Target, a (2Fe-2S)-binding protein from Pseudomonadota: MPTVVFTDPQGTEHRVEAPSGRSLMKIAVDHGVPGILGDCGGACSCATCHGYVDPAFAERLPARTETEEFMLEGVPDLRATSRLCCQLRMAPELDGIRIQLPDEQV

Starting binder, an 87-residue minibinder: SKKRILRRYIIEYLSVVWQLLEKYFDDPDDSEEILRLAYEALDYIEEIEEMVENTPLSDEELRRIYRILYKFERRIRKIIIEVRRNQ

Modelled complex:
């Protein structure tokens, strides 16, 4: 079973099993990981799922859509590693992916 | 609390902006739906601006909210102009 590691704003790591095809945002929300809100119910429509992805995985990620790029311009503390976790689905090549959650969403 | 309600409105606004952009990029000929979403987003901006005036916010929070609102408002209005020009 693939896993994802979320580091919450307090620095606590949450290692979570994430079946292939599952949204990483929904996995974090369902597991109660602090720092990701998912107030849009996993609809991938509200930019409350911002995370910083470990650069080691950068080339394995899907390209950002024009919509994701535009919405990212509105997140606090945008970085080169910023992604919206609702846009990321677990796959075997992402096993062990590490995501740092920001101090604030929107 | 006022901050929780404000955050809910901001999230709804962002949801409408997301839907607008998805429609605009995926089906730009659906002018009626694009305009409906665009004006709905502008209505949210107006509501949020009123709520901000009545919500205790730090300077940093205030600047961030206005940056989000106005950056997207510029894009929304640009979309409206482009869609109307092509009707």
């Amino acid at each position: 079973m693939p896993t994802v590691v979320f580091t919450d704003p307090q620095g606590t790591e949450h290692r979570v099993e994430a079946p292939s095809g599952r949204s990483l945002m929904k996995i974090a929300v369902d597991h109660g990981v602090p720092g990701i809100l998912g107030d849009c119910g996993g609809a991938c429509s509200c930019a409350t799922c911002h995370g910083y992805v470990d650069p080691a995985f950068a080339e394995r990620l899907p390209a950002r859509t024009e919509t994701e790029e535009f919405m990212l311009e509105g997140v606090p503390d945008l970085r080169a590693t910023s992604r919206l976790c609702c846009q990321l689905r677990m796959a075997p090549e992402l096993d062990g992916i590490r995501i740092q959650l920001p101090d604030e969403q929107v | 609390s006022k901050k929780r309600i404000l955050r809910r409105y901001i999230i709804e606004y962002l949801s409408v902006v997301w839907q607008l952009l998805e429609k605009y990029f995926d089906d730009p000929d659906d002018s009626e739906e694009i305009l409906r979403l665009a004006y709905e987003a502008l209505d949210y901006i107006e509501e949020i601006e009123e709520m901000v005036e009545n919500t205790p916010l730090s300077d940093e929070e205030l600047r961030r909210i206005y940056r989000i609102l106005y950056k997207f408002e510029r894009r929304i209005r640009k979309i409206i102009i482009e869609v109307r020009r092509n009707q």

The site centred on the target helix bearing E66, T67, F70, M71 and E73. From binder helix 1, L14, V17, W18 and L21 gathered around target M71, while E22 hydrogen-bonded to target T67 and F25 lay against target E66. From binder helix 3, F72 and R75 met target F70, and K71 and R64 formed salt bridges with target E73 and E104, respectively. Both the structures and the effect of each substitution were computed, not measured.

The first candidate, F to N at position 25, was predicted to be harmful. Binder F25 had rested against target E66, and a small polar amide may have been a poor replacement for that broad ring. The model could not place this candidate reliably, so its contacts were unknown.

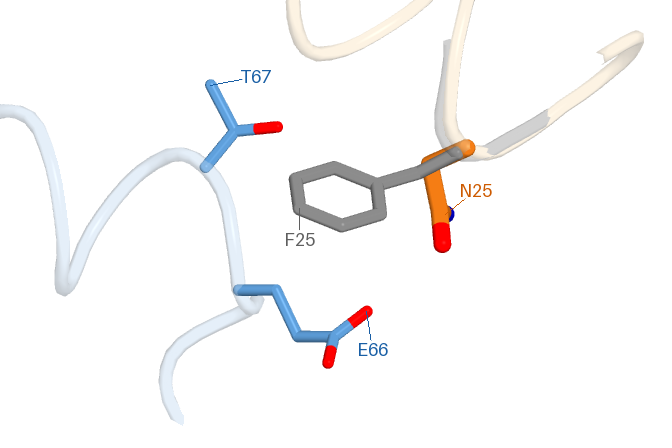
F to N at position 25, overlaid on the parent pose, with the old side chain gray, the new one orange and target E66 and T67 blue. Dashes in these pictures mark polar contacts in a single prediction; the text follows the consensus of the predictions, so the two can differ.

S to V at position 15, with E to R at position 60, came out ahead in the prediction and became the parent sequence, the basis for further substitutions. Binder S15 had grazed target S45, and valine also brushed C40 and C46. Binder R60 formed a salt bridge with target E104, where glutamate had found no steady partner. Matching the target's negative charge plausibly helped, though the two effects were not separated.

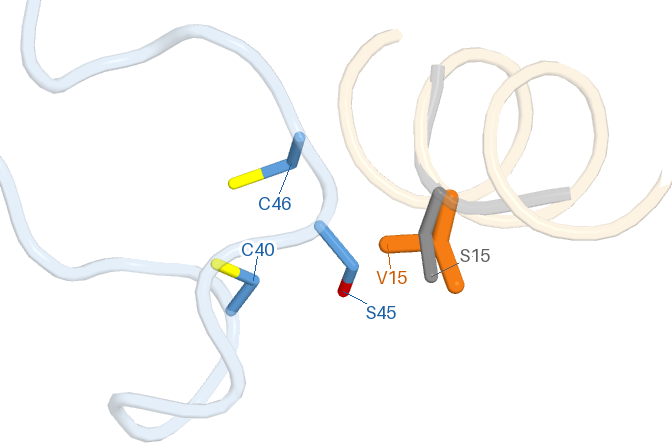
S to V at position 15, beside target C40, S45 and C46.

With R to L at position 64 and R to M at position 75, the binder was far less likely to bind, by the model. Binder R64 had only skimmed target E104, Q105 and V106, while R75 lay against target F70. No reliable pose emerged. Losing two positive charges near an acidic surface may have contributed, but the old contacts did not explain so large a drop.

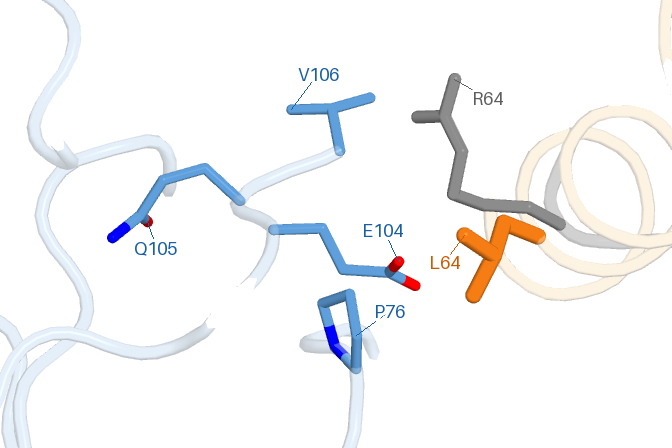
R to L at position 64, near target P76, E104, Q105 and V106.

F to R at position 25 came out behind in the prediction. The arginine formed a salt bridge with target E66, but the binder sat in a different pose. A charge pair was apparently no substitute for the ring's packing.

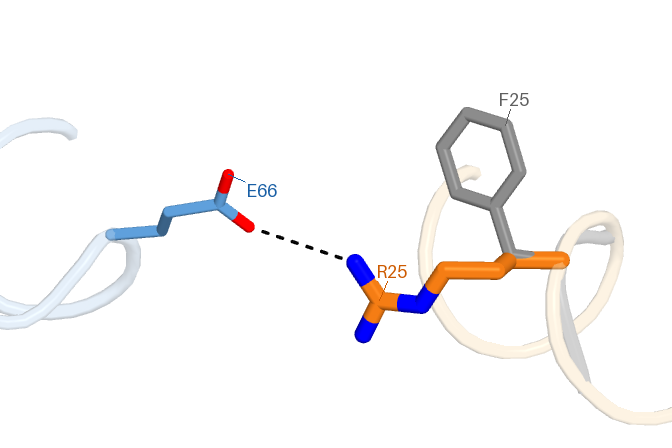
F to R at position 25 beside target E66, with the old binder overlaid on the new pose.

Combining W to N at position 18 with R to Y at position 64 was predicted to be very harmful. Binder W18 had spanned target S45, T67, M71, L84 and Q87, whereas R64 made only glancing contact. The candidate could not be placed with confidence. Loss of the large indole ring was the likelier cause, although it was not tested alone.

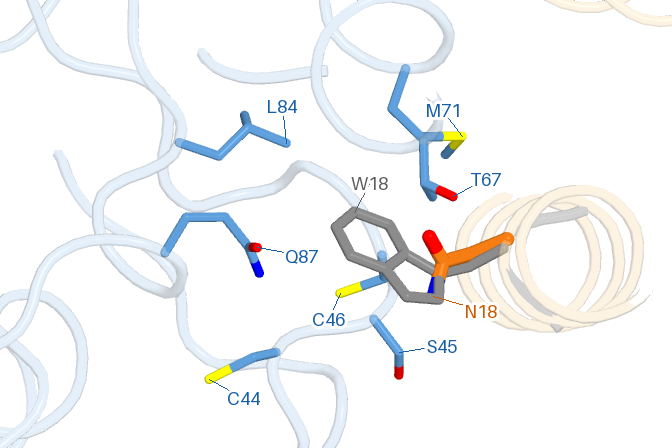
W to N at position 18, overlaid on the parent pose, among target S45, T67, M71, L84 and Q87.

I to P at position 11 and R to M at position 75 together left the binder less likely to bind, by the model. Binder I11 had touched target D39, C46 and T48, and proline kept only T48. Binder M75 still met target F70, and R64 settled against target V106. Proline also tends to disrupt helices, making it a plausible but unproven cause.

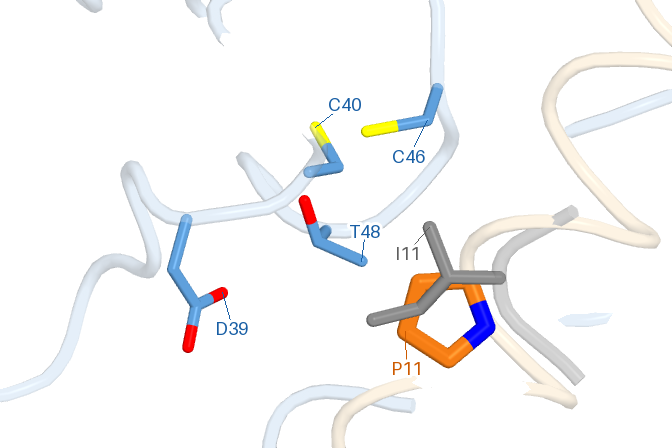
I to P at position 11, with target D39, C40, C46 and T48.

D to N at position 26, paired with I to M at position 68, was predicted to be helpful, and both entered the parent sequence. Binder position 26 had no lasting target contact before or after. Position 68 traded packing against target V106 for a light touch on G74, while binder F25 gained target T67 and binder L14 lost target V106. These shifts offered no clear explanation.

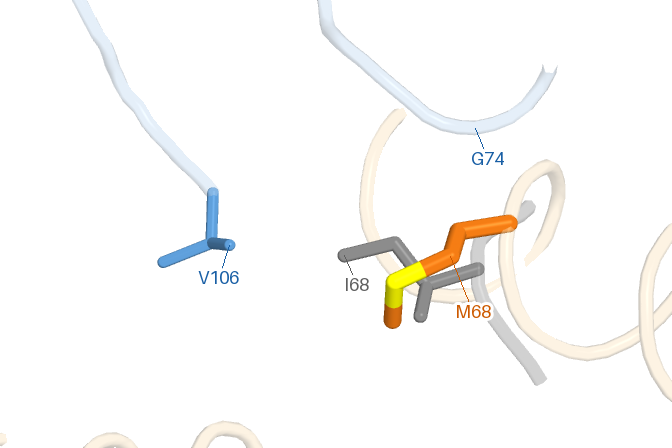
I to M at position 68, near target G74 and V106.

L to A at position 21 came out far ahead in the prediction and was carried forward. Alanine kept the contacts with target T67 and F70 but gave up M71. Binder V17 and F25 now both reached target F70, with F25 leaving target T67, and binder L14 shifted from target M71 to V106. The smaller side chain probably let its neighbours settle better around the target helix.

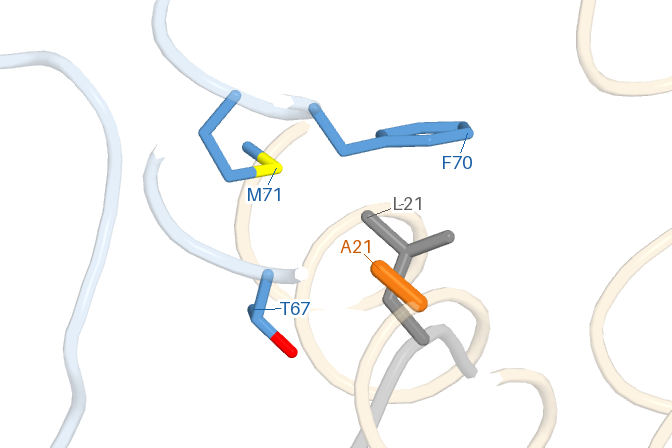
L to A at position 21, facing target T67, F70 and M71.

The candidate with V to Y at position 17 and F to V at position 72 was much less likely to bind, by the model. Binder Y17 still met target F70 and M71, but V72 lost the phenylalanine's hold on target F70, M71 and G74. Crowding at one position and a gap at the other could each have contributed.

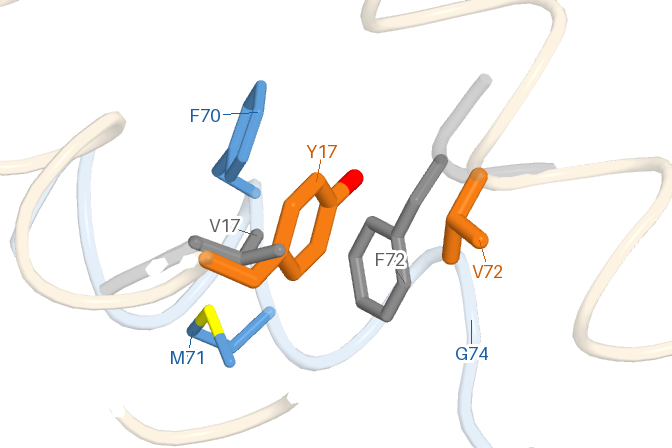
V to Y at position 17 and F to V at position 72, with target F70, M71 and G74.

R to V at position 64, with R to H at position 75, was predicted to be harmless but no better, so the parent sequence stayed. Binder V64 still lay against target P76 and E104, and H75 against target F70. Salt bridges to target E104 and E73 disappeared, as did a hydrogen bond to the target Q105 backbone, suggesting that these polar links were dispensable in this parent.

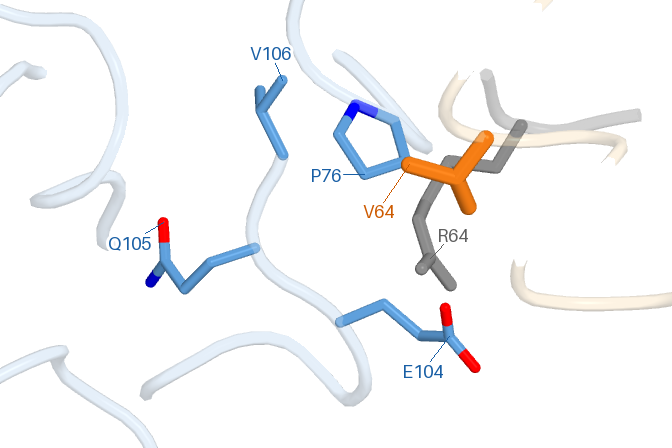
R to V at position 64, near target P76, E104, Q105 and V106.

F to L at position 25 and M to I at position 68 together fell behind in the prediction. Binder L25 kept target E66 but lost F70, and position 68 moved from target G74 back to V106. Binder A21 also lost target T67. The missing ring may have mattered, though the pairing left that open.

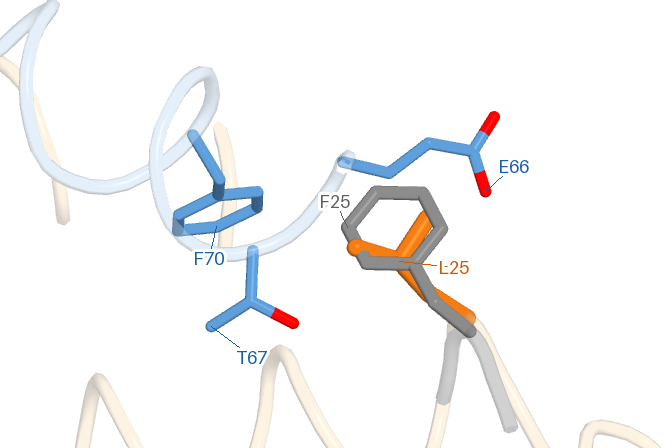
F to L at position 25, beside target E66, T67 and F70.

On its own, M to V at position 68 came out about level in the prediction and was not kept. Valine contacted target V106 in place of G74, so this position seemed able to use either neighbour.

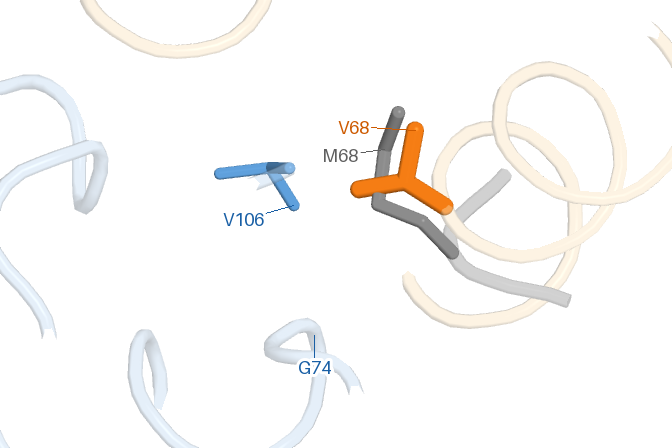
M to V at position 68, near target G74 and V106.

Pairing F to L at position 25 with K to R at position 71 was predicted to be harmful. Binder L25 touched target E66 and T67 but not F70, and R71 only grazed target E73 and V75. Binder A21 again lost target T67. This fitted a preference for phenylalanine at position 25, without ruling out a cost from the arginine.

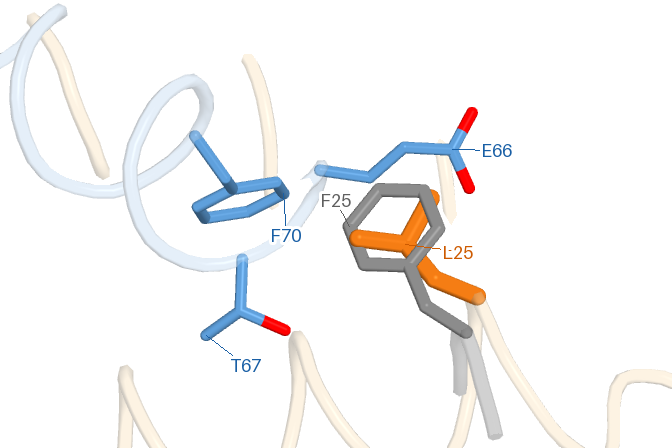
F to L at position 25, with target E66, T67 and F70.

K to N at position 71 made the binder less likely to bind, by the model. Lysine had only brushed target E73, whereas asparagine hydrogen-bonded to its backbone. Elsewhere, binder R60 lost its salt bridge to target E104, and R64 its hydrogen bond to target Q105. The new bond may have come at the expense of the fit along that target loop.

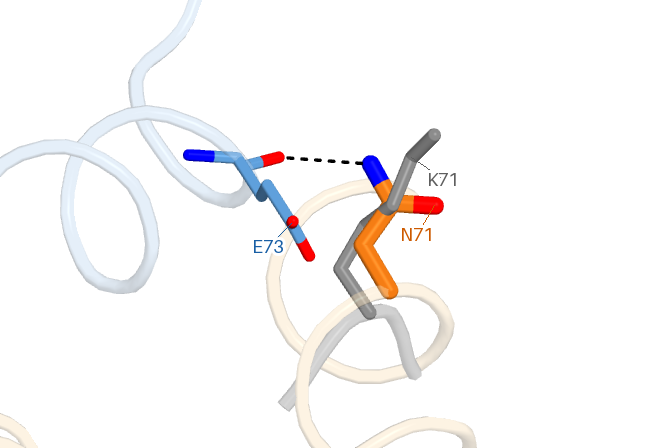
K to N at position 71, beside target E73.

The prediction put F to L at position 25, combined with R to E at position 60, behind the parent sequence. Leucine retained both target E66 and F70 this time, but binder position 60 lost its salt bridges to target D103 and E104. An acid was probably ill suited to that acidic loop, though the leucine may have shared the cost.

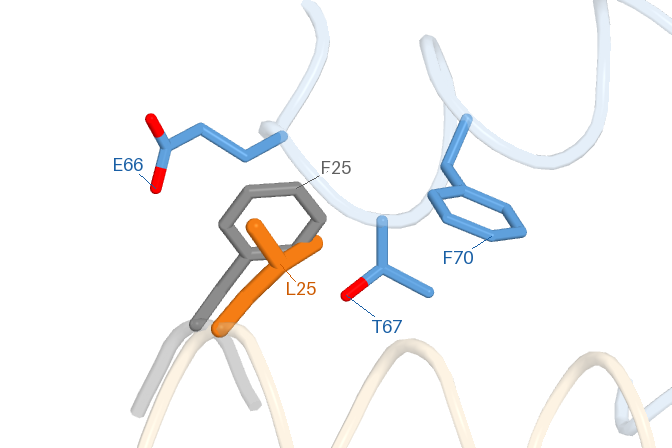
F to L at position 25, near target E66, T67 and F70.

R to Y at position 7, with I to W at position 79, was predicted to be neutral, and neither was retained. Binder position 7 exchanged a salt bridge with target D39 and a hydrogen bond to the target V106 backbone for packing against V106. Binder W79 met target F70, as isoleucine had. Gains and losses may have cancelled.

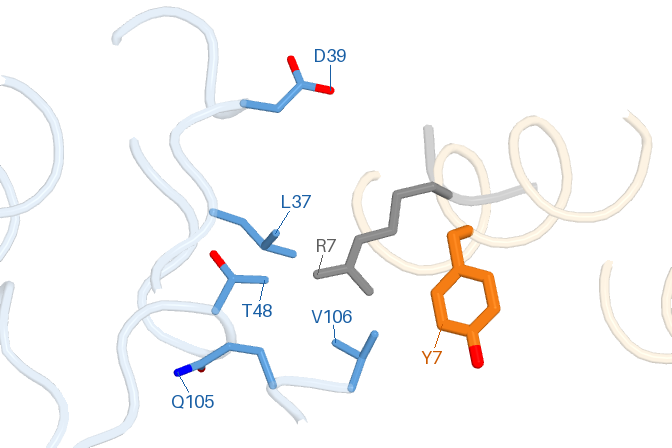
R to Y at position 7, among target L37, D39, T48, Q105 and V106.

A to T at position 21 and K to N at position 71 came out behind in the prediction. Threonine kept alanine's contacts with target T67 and F70, binder N71 again bonded to the target E73 backbone, and binder I11 lost target C40. Since the asparagine had been unfavorable alone, threonine's own effect remained unclear.

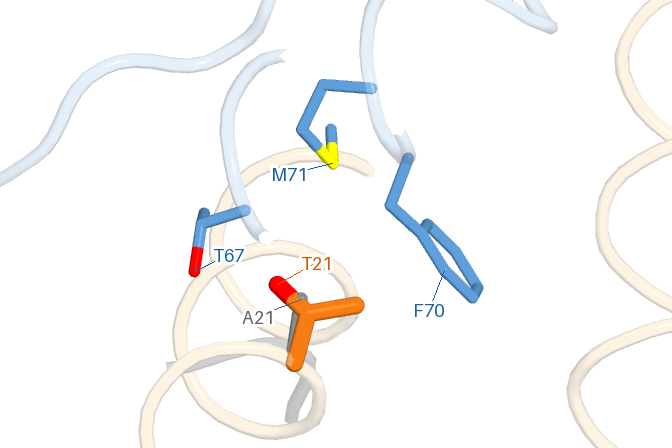
A to T at position 21, facing target T67, F70 and M71.

V to F at position 17 was predicted to be very harmful. The ring met target F70 and M71 just as valine had, but binder I11, L14 and R64 lost their links to target C40, V106 and Q105, respectively. Extra bulk at the centre probably pushed other parts of the interface apart, which would also fit the tyrosine result.

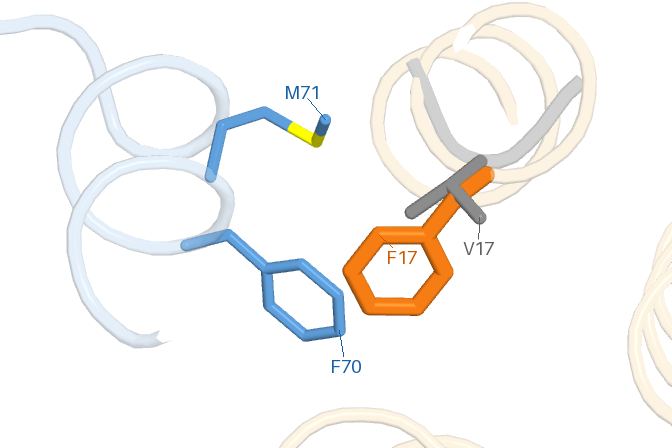
V to F at position 17, facing target F70 and M71.

The best design overall combined S to V at position 15, L to A at position 21, D to N at position 26, E to R at position 60 and I to M at position 68. It came out far ahead of the start in the prediction, with a confidently modelled interface.

Final binder: SKKRILRRYIIEYLVVVWQLAEKYFNDPDDSEEILRLAYEALDYIEEIEEMVENTPLSDRELRRIYRMLYKFERRIRKIIIEVRRNQ

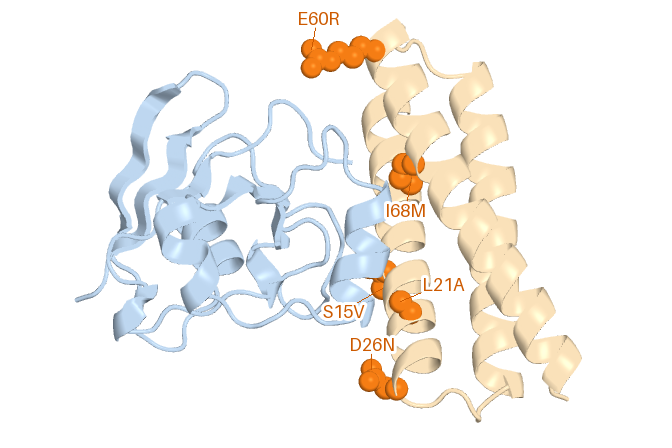
The final complex, with the target pale blue, the binder pale orange and side chains that differ from the start as orange spheres.

The predictions favored a closely fitted hydrophobic face around target T67, F70 and M71. On the binder, that meant small side chains at V17 and A21, flanked by aromatic W18, F25 and F72, with E22 hydrogen-bonding to target T67. Single substitutions supported the choices at positions 17, 21 and 25, while the evidence for W18, F72 and I11 came from paired changes. The predictions also favored keeping binder K71 and, again from paired changes, placing arginine at position 60 opposite target D103 and E104.

Binder positions 7, 68 and 79 accepted some alternatives. Positions 64 and 75 tolerated valine and histidine together, although leucine and methionine had fared very poorly in an earlier parent. The changes to avoid, by the model, were an aromatic ring at position 17, leucine's bulk at 21, asparagine at 71 and loss of the ring at 25, and probably also proline at 11 or a small side chain at 18 or 72.